A tryptophan sits on a helix of holo-[acyl-carrier-protein] synthase, amid a surface that mixes hydrophobic side chains, charged residues and a proline-bearing loop. This enzyme is our target, and the binder is a nanobody.

Target sequence: MNQPLIGVDLVPLSRVDELLDPGIGPLLRKYLSPEELTVSRTPDGAPDQSRIAGRLAAKEAVFKLLGAVGRPVPWQGIEVLRGPGGRPGIRLSGRAAELARAAGLGPIDVSISHDAGFAIAVATSSSARSAPSLPAPSHPATSPDHSTSQQSATPKGMP

Starting nanobody: QVQLQESGGGLVQPGGSLRLSCAASGLSIEFNYMSWYRQAPGKERELVATTAAISDSPQYADSVKGRFTISRDNAKNTVSLQMNSLKPEDTAVYYCNLVSVLSTDGRQYWGQGTQVTVSS

This is the structural model for those sequences.
């Protein structure tokens, strides 16, 4: 089975307004995990439309990358969380993690951008990376480097 | 109880068009994955078209790109497949599928199918 190595999706910010009316409604809580909801707020605690749109776009992009279209894979198992330096990171659990392992995918990276009234997300397998990079030493950081280099995972099959 | 009912199949000449419709009851199609699959005699069921749960970003099998269009009408709780430039290779039973991505035990539902026959 060929699996796509790249997933892309776009979410209009106005779509998020529908999900937020009123506020964080029951429907949005079905897509986002409690941890995701926590990191999708403005500093004053209100729902952050832009961060929510970005997370939904990222979940869709990862879903496509996993080859999960048409499969009952809960989106709460595709978590978009805040990593070091505020970069988005993907955490897979349950059926999403099982699909990633079966497809032989390495860690998944995601990038999110916002413009023109929508969010775009691109998801790739980390198997496309050739080497880890060290973070720039702009702060006095003593934490271990997030430089886990991984073997290339080449998915087989028919995506 | 959730049910999906396809309609709009039939016999058509090559180059013709058909519009399939899938009416859902017992569950809203809004914010769920809606797909069309097909199964030709002696072949495995294959994905034809799907629409995303949140974005309007449909995906199509390579064999139907540019000829088929999936769309949804949330007010009527229906999903449709416009099929243009039909070929004999498109002959199959077409099935509607709903996949919920909203629960930890994920569910999916299938219609009973509608026959599409393309022959001269």
């Amino acid at each position: 089975m060929n699996q796509p190595l790249i997933g892309v999706d776009l979410v209009p910010l106005s779509r998020v307004d529908e999900l937020l009316d009123p506020g964080i409604g029951p429907l949005l809580r079905k897509y986002l995990s409690p941890e995701e909801l926590t990191v999708s707020r403005t500093p004053d605690g209100a729902p952050d439309q832009s961060r929510i749109a970005g997370r939904l776009a990222a979940k869709e992009a990862v879903f496509k990358l996993l080859g999960a279209v048409g499969r009952p894979v809960p989106w709460q198992g595709i978590e978009v969380l805040r990593g070091p330096g505020g970069r988005p990171g993907i955490r897979l659990s349950g059926r999403a993690a099982e699909l990633a392992r079966a497809a032989g995918l390495g860690p998944i990276d995601v990038s999110i951008s916002h413009d023109a009234g929508f969010a775009i997300a691109v998801a790739t397998s980390s198997s496309a990376r050739s080497a880890p990079s060290l973070p720039a030493p702009s702060h006095p950081a003593t934490s271990p480097d997030h430089s886990t280099s991984q073997q290339s995972a080449t998915p087989k099959g028919m995506p | 109880q959730v049910q999906l009912q396809e309609s709009g199949g039939g016999l058509v000449q090559p180059g013709g068009s058909l519009r399939l419709s899938c009416a859902a009851s017992g569950l809203s199609i809004e914010f769920n994955y809606m797909s069309w699959y097909r199964q030709a005699p002696g072949k495995e069921r294959e994905l034809v078209a799907t629409t995303a749960a949140i974005s309007d970003s449909p995906q199509y099998a390579d064999s139907v790109k540019g000829r088929f269009t999936i769309s949804r009408d949330n007010a009527k709780n229906t999903v449709s497949l416009q099929m243009n430039s039909l070929k004999p290779e498109d002959t199959a039973v077409y099935y509607c599928n709903l996949v919920s991505v909203l629960s930890t035990d994920g569910r999916q539902y299938w219609g009973q199918g509608t026959q599409v026959t393309v022959s001269s």

Every structure and outcome here comes from comparing computed models, with nothing measured. Residues are numbered sequentially along each chain, without an antibody scheme.

At the start, binder Y33 (CDR1), I54 (CDR2) and V101 (CDR3) all meet that tryptophan, target W75. Each round makes substitutions in the incumbent, the best design so far, and is judged against it.

## Round 1: F31L+S55R

What happens to binding when the nanobody carries F31L+S55R?

Prediction: binding probably deteriorates sharply.

Binder F31 rests on target helix residues R15, L19 and L27, while binder S55 hydrogen-bonds to target D9. The variant cannot be placed reliably, so its contacts offer no explanation. The starting design stays.

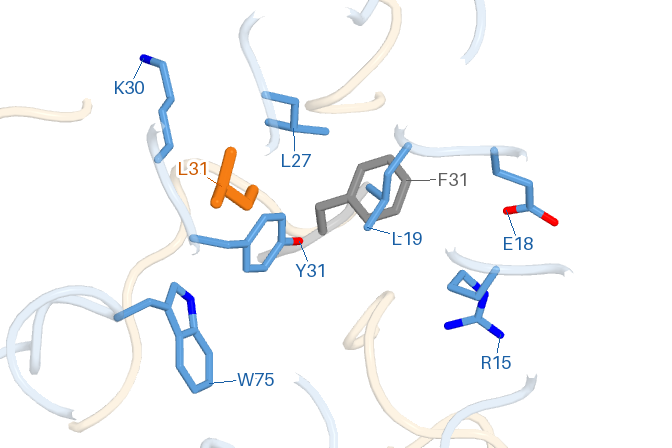
F31L near target R15, L19 and L27, with the old side chain gray, the new one orange and target residues blue. Throughout, dashed lines are the polar contacts of just the one model drawn; the text goes by what most predictions agree on, which may be fewer bonds.

## Round 2: L102G+S103K

What is the binding outcome of L102G+S103K in CDR3?

Prediction: impaired binding.

Binder L102 lies against target K30 and Y31, and binder S103 grazes target P74. Glycine removes a packing side chain and lysine adds positive charge, but with no dependable model of the complex, the cause remains open.

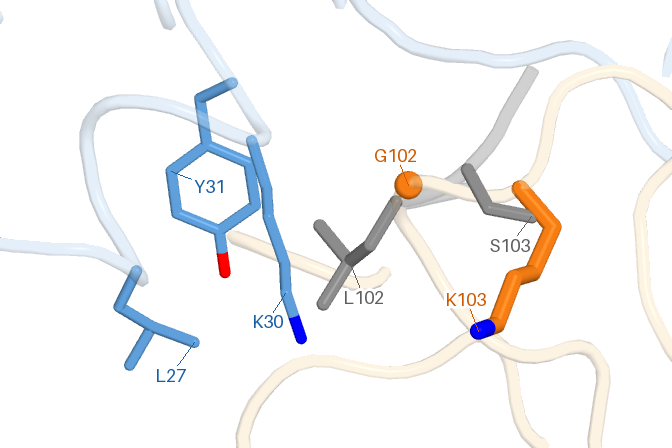
L102G+S103K beside target L27, K30 and Y31.

## Round 3: E30R

How does E30R affect binding to the target?

Prediction: favourable, binding improves.

The CDR1 glutamate sits near target E18, another negative charge. Arginine turns that likely repulsion into a salt bridge. Binder F31 also gains contact with E18, although binder Q59 leaves target K64. E30R joins the incumbent.

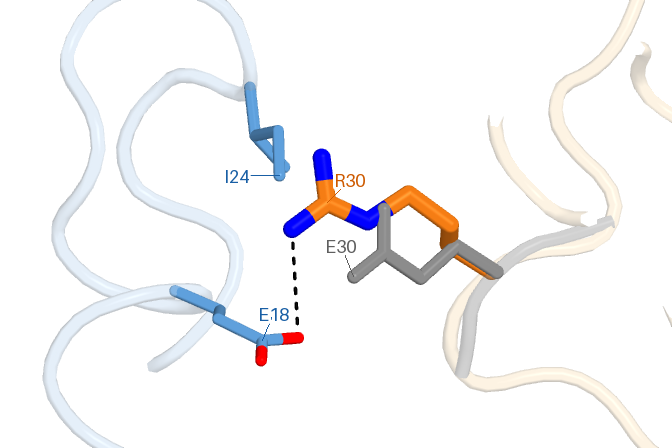
E30R near target E18 and I24, with the old binder overlaid on the new pose.

## Round 4: I54E+D105L

What happens when the binder carries I54E+D105L?

Prediction: binding probably falls steeply.

Binder I54 nestles among target V11, Y31, L56 and W75, whereas binder D105 has no consistent partner. The variant's placement is uncertain. Burying a charge in that hydrophobic pocket is a plausible cause, though not an isolated one.

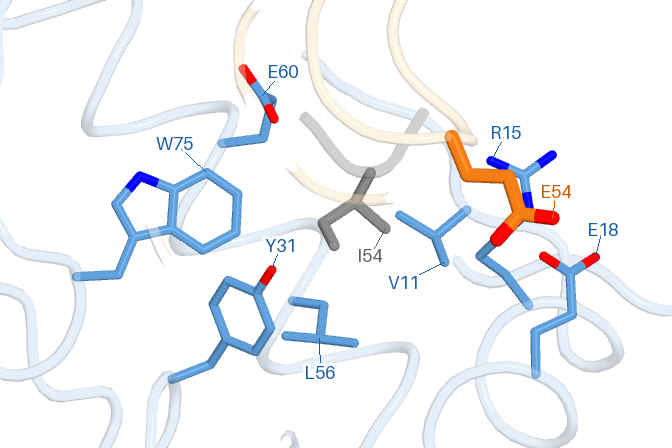
I54E, overlaid on the earlier pose, among target V11, Y31, L56 and W75.

## Round 5: V99T+G106A

What outcome follows from V99T+G106A?

Prediction: improved binding.

Both CDR3 positions face the target loop. Threonine keeps valine's contact with target P72 and trades G70 for R71. Alanine packs against target P72 and P74, where glycine only brushes P72. Binder Q108 also gains a hydrogen bond to the target G70 backbone. The pair seems to fit the loop more snugly, and both carry forward.

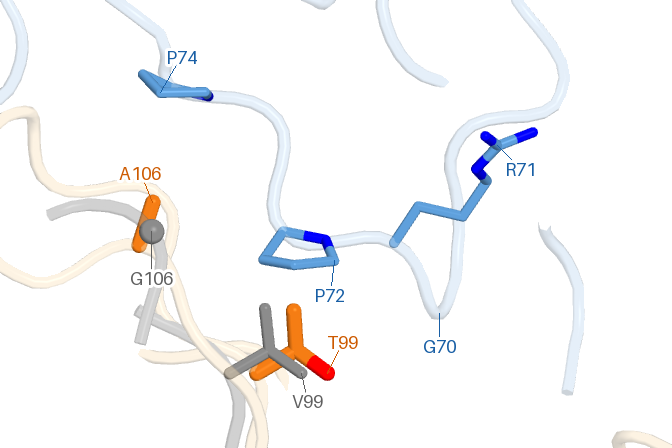
V99T+G106A along target G70, R71, P72 and P74.

## Round 6: I54M+S55Y

What effect does I54M+S55Y have?

Prediction: unfavourable, binding suffers.

Methionine retains isoleucine's pocket contacts. Tyrosine reaches target L10, P12 and F118, but binder positions 55 and 57 both lose their hydrogen bonds to target D9. The added packing may not repay that loss.

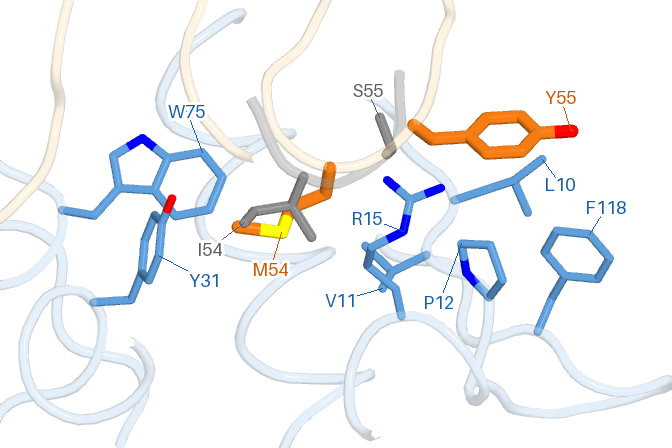
I54M+S55Y with target L10, V11, P12, W75 and F118.

## Round 7: I54Q+L102S

What happens to binding with I54Q+L102S?

Prediction: it probably weakens greatly.

Binder I54 fills its pocket, and binder L102 covers target L27, K30 and Y31. Making both polar plausibly strips away hydrophobic packing, but no trustworthy arrangement emerges to confirm it.

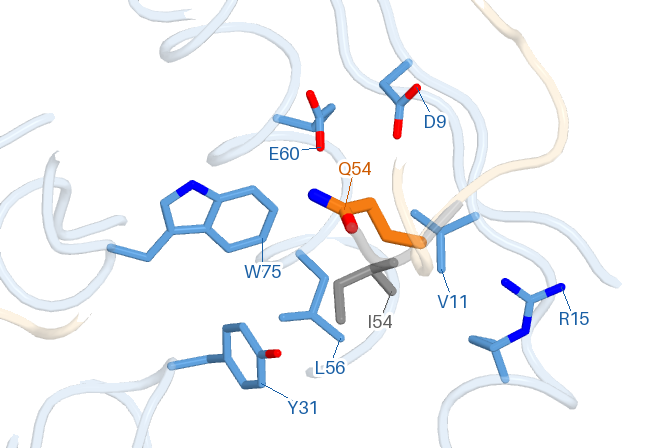
I54Q, overlaid on the earlier pose, near target V11, Y31, L56 and W75.

## Round 8: F31M

What is the binding outcome of F31M?

Prediction: essentially unchanged binding.

Methionine keeps target L19 and L27 and the backbone hydrogen bond to target Y31, while giving up R15, E18 and I24. Binder S57 loses target D9, but binder A53 gains target E60 and W75. These shifts may cancel out, and the incumbent keeps F31.

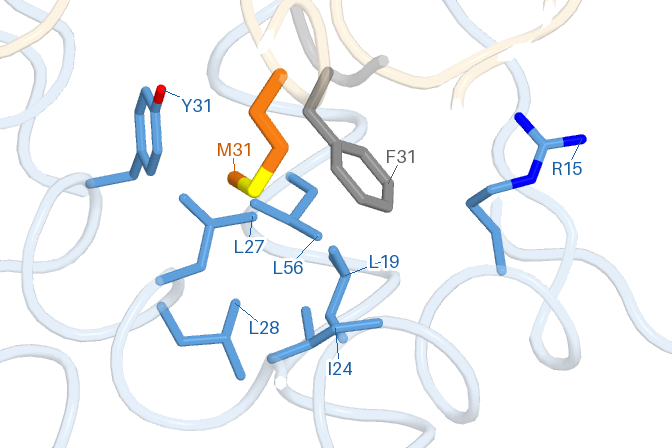
F31M among target L19, I24, L27 and Y31.

## Round 9: S55Y

How does S55Y alone affect binding?

Prediction: unfavourable, binding weakens.

Tyrosine leans on target P12 and F118, and the hydrogen bonds from binder S55 and S57 to target D9 disappear again. This substitution could therefore account for round 6 by itself. A small hydroxyl side chain seems better suited to that strand aspartate.

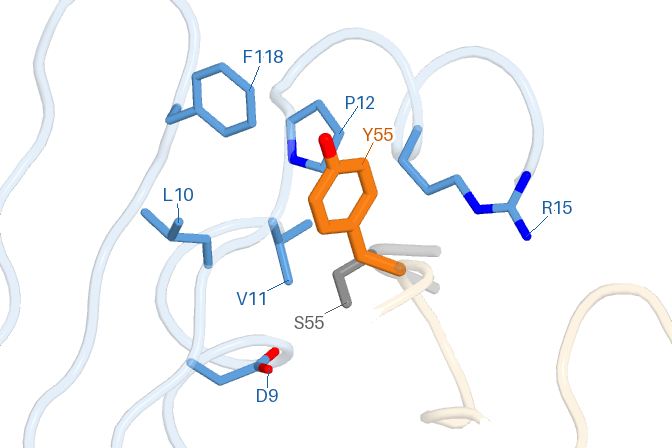
S55Y beside target D9, P12 and F118.

## Round 10: V101F

What happens when the nanobody carries V101F?

Prediction: binding probably deteriorates severely.

Valine touches target Y31, F63, V73 and W75. Phenylalanine keeps Y31 and W75, including the backbone hydrogen bond to W75, but loses F63 and V73. Binder S57 also releases target D9. The ring is probably too bulky to sit where valine does.

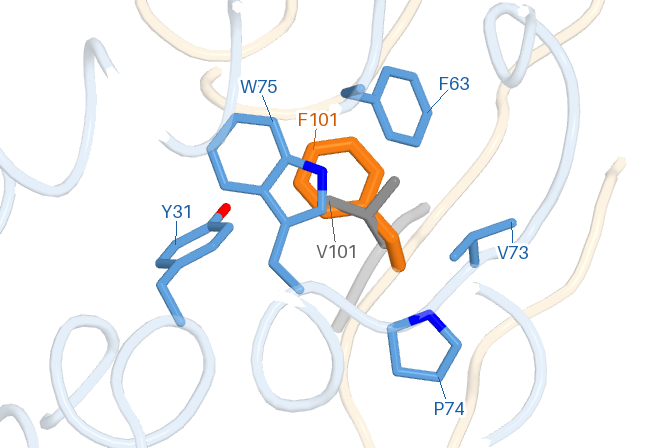
V101F among target Y31, F63, V73 and W75.

## Round 11: A52H+I54W

What outcome does A52H+I54W give?

Prediction: impaired binding.

Histidine adds a hydrogen bond to target E60, which alanine simply rests against. Tryptophan gains packing with target R15 and L19 but loses V11. Binder F31 and S57 lose target R15 and D9 respectively, suggesting that the enlarged CDR2 disturbs its neighbours.

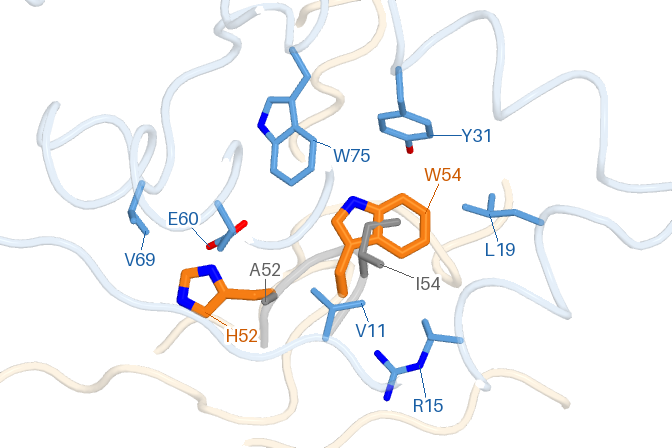
A52H+I54W with target V11, R15, L19 and E60.

## Round 12: F31L+L102W

What is the effect of F31L+L102W?

Prediction: unfavourable, binding declines.

Leucine at binder 31 holds target L19 and L27 but drops R15, E18 and I24. Tryptophan at binder 102 keeps only target K30, losing L27 and Y31. The salt bridge from binder R30 to target E18 also breaks, so several losses may contribute.

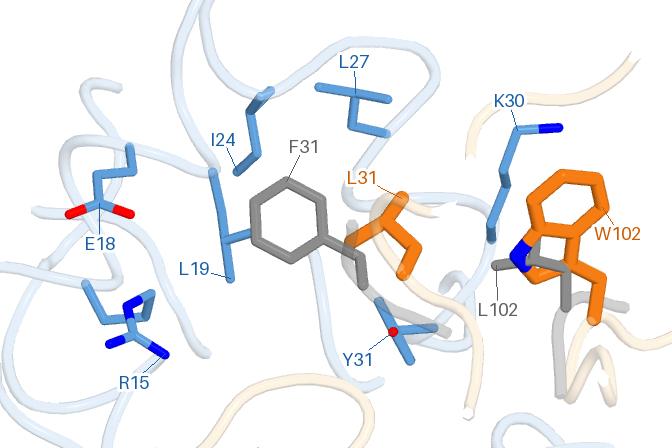
F31L+L102W near target E18, L19, L27, K30 and Y31.

## Round 13: T99I+L102D

What happens to binding with T99I+L102D?

Prediction: it probably deteriorates.

Isoleucine adds target G70 to threonine's loop contacts. Aspartate gives up target L27 and Y31 and touches K30 without forming a salt bridge. Binder I54 loses target Y31 too. Reduced hydrophobic packing may be responsible, but neither substitution can be singled out.

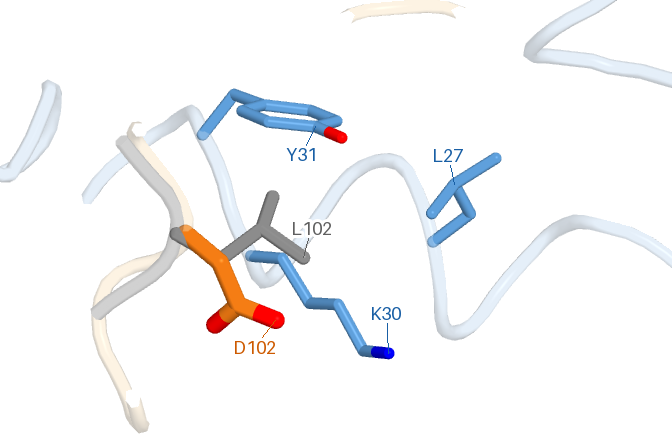
L102D beside target L27, K30 and Y31.

## Round 14: Y33N

What is the binding outcome of Y33N?

Prediction: weaker binding.

The binder tyrosine hydrogen-bonds to target E60 and lies against F63 and W75. Asparagine merely skims target F63 and G70, apparently too short to replace either the hydroxyl or the ring.

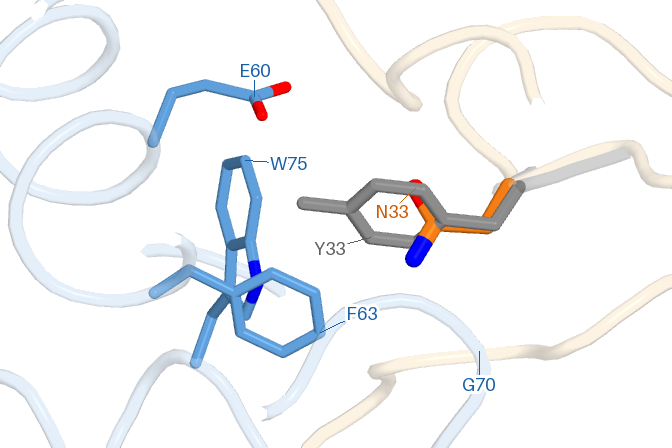
Y33N with target E60, F63, G70 and W75.

## Round 15: A52G+L102D

How does A52G+L102D affect binding?

Prediction: favourable, binding improves.

The nanobody shifts on the target. Glycine largely gives up alanine's contact with target E60, while the backbones of binder A53 and I54 gain hydrogen bonds to it. Aspartate again sheds leucine's contacts with target L27 and Y31, but now forms a salt bridge with K30. Binder F31 loses some contacts.

Removing a methyl group may let CDR2 settle closer, though A52G is not tested alone. Both substitutions enter the incumbent.

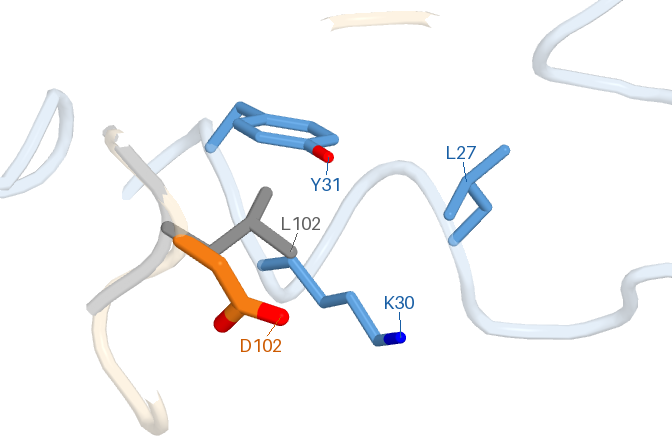
L102D with target L27, K30 and Y31.

## Round 16: A106G

What happens when the binder carries A106G?

Prediction: binding probably worsens.

Alanine sits against target P72 and P74, with a backbone hydrogen bond to target R95. Glycine retains only a glancing touch on P72, and binder V101 and S103 lose target V73 and Q76 respectively. This reversal isolates the alanine's value, which may come from both packing and a stiffer CDR3.

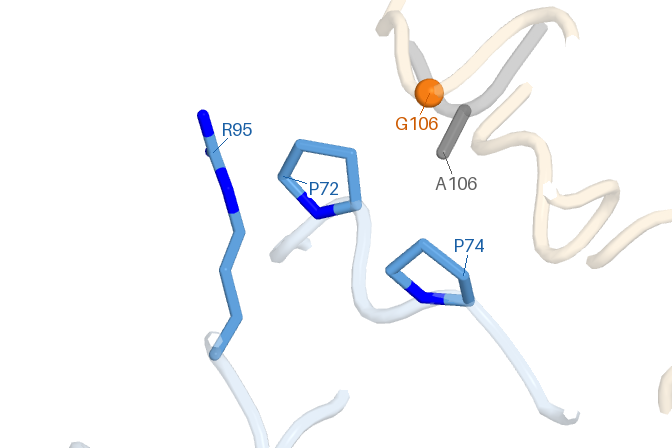
A106G near target P72, P74 and R95.

## Round 17: A53K+R107M

What outcome follows from A53K+R107M?

Prediction: greatly impaired binding.

Lysine keeps target W75 and adds Y31, but the nanobody moves, and binder positions 53 to 55 lose their backbone hydrogen bonds to target E60. Methionine loses arginine's faint contact with target P72. Unseating CDR2 looks the likelier cause, although the two changes are not separated.

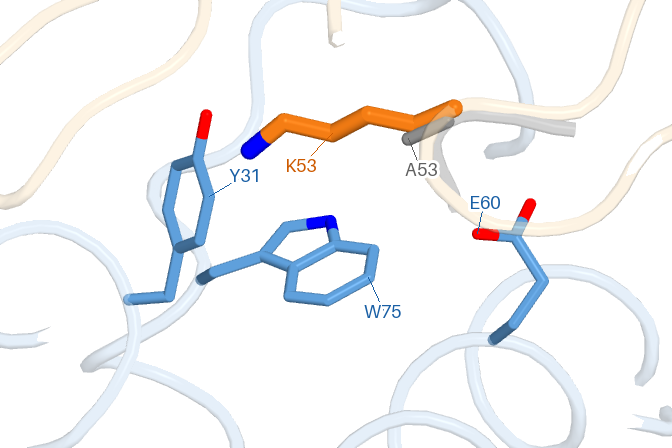
A53K among target Y31, E60 and W75.

## Round 18: S55R+S100H

What effect does S55R+S100H have?

Prediction: strongly unfavourable, binding suffers heavily.

Binder S55 engages target D9 and E60, while binder S100 only brushes target P72. As in round 1, a variant containing S55R has no reliable placement. Arginine may be too large despite the nearby acids, but it is never tried alone.

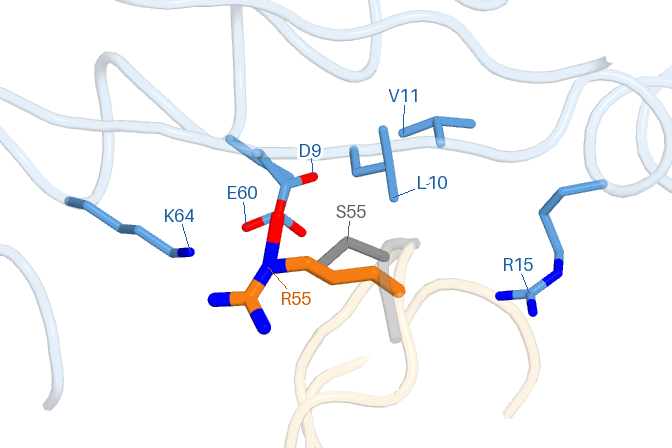
S55R near target D9, R15, E60 and K64.

## What this target wants

The best design carries E30R+A52G+V99T+L102D+G106A. It is predicted to bind far better than the start, with a confidently modelled interface.

Final sequence: QVQLQESGGGLVQPGGSLRLSCAASGLSIRFNYMSWYRQAPGKERELVATTGAISDSPQYADSVKGRFTISRDNAKNTVSLQMNSLKPEDTAVYYCNLTSVDSTDARQYWGQGTQVTVSS

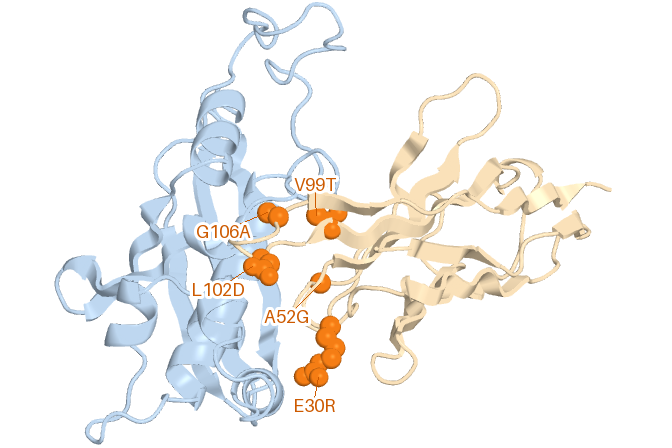
The whole final complex, with the target pale blue, the binder pale orange and side chains that differ from the start as orange spheres.

Around target W75, the predictions favour a closely fitted core: tyrosine at binder 33, isoleucine at 54 and valine at 101. Binder 31 suits phenylalanine or methionine against target L19 and L27.

In CDR2 they favour small residues, G52, A53 and S55, which appear to let the backbone reach target E60 while serine bonds to target D9. Along the target's proline loop they favour binder A106, accompanied by T99.

Charge pairing depends on context. Binder R30 removes a likely repulsion from target E18, though its salt bridge is not among the final contacts. Binder D102 pairs with target K30 alongside A52G, but not alongside T99I.

The predictions argue against added bulk at binder 55 or 101 and against trimming 33 or 106. On the weaker evidence of paired substitutions, they also discourage polar residues at 54 and large ones at 52 or 53.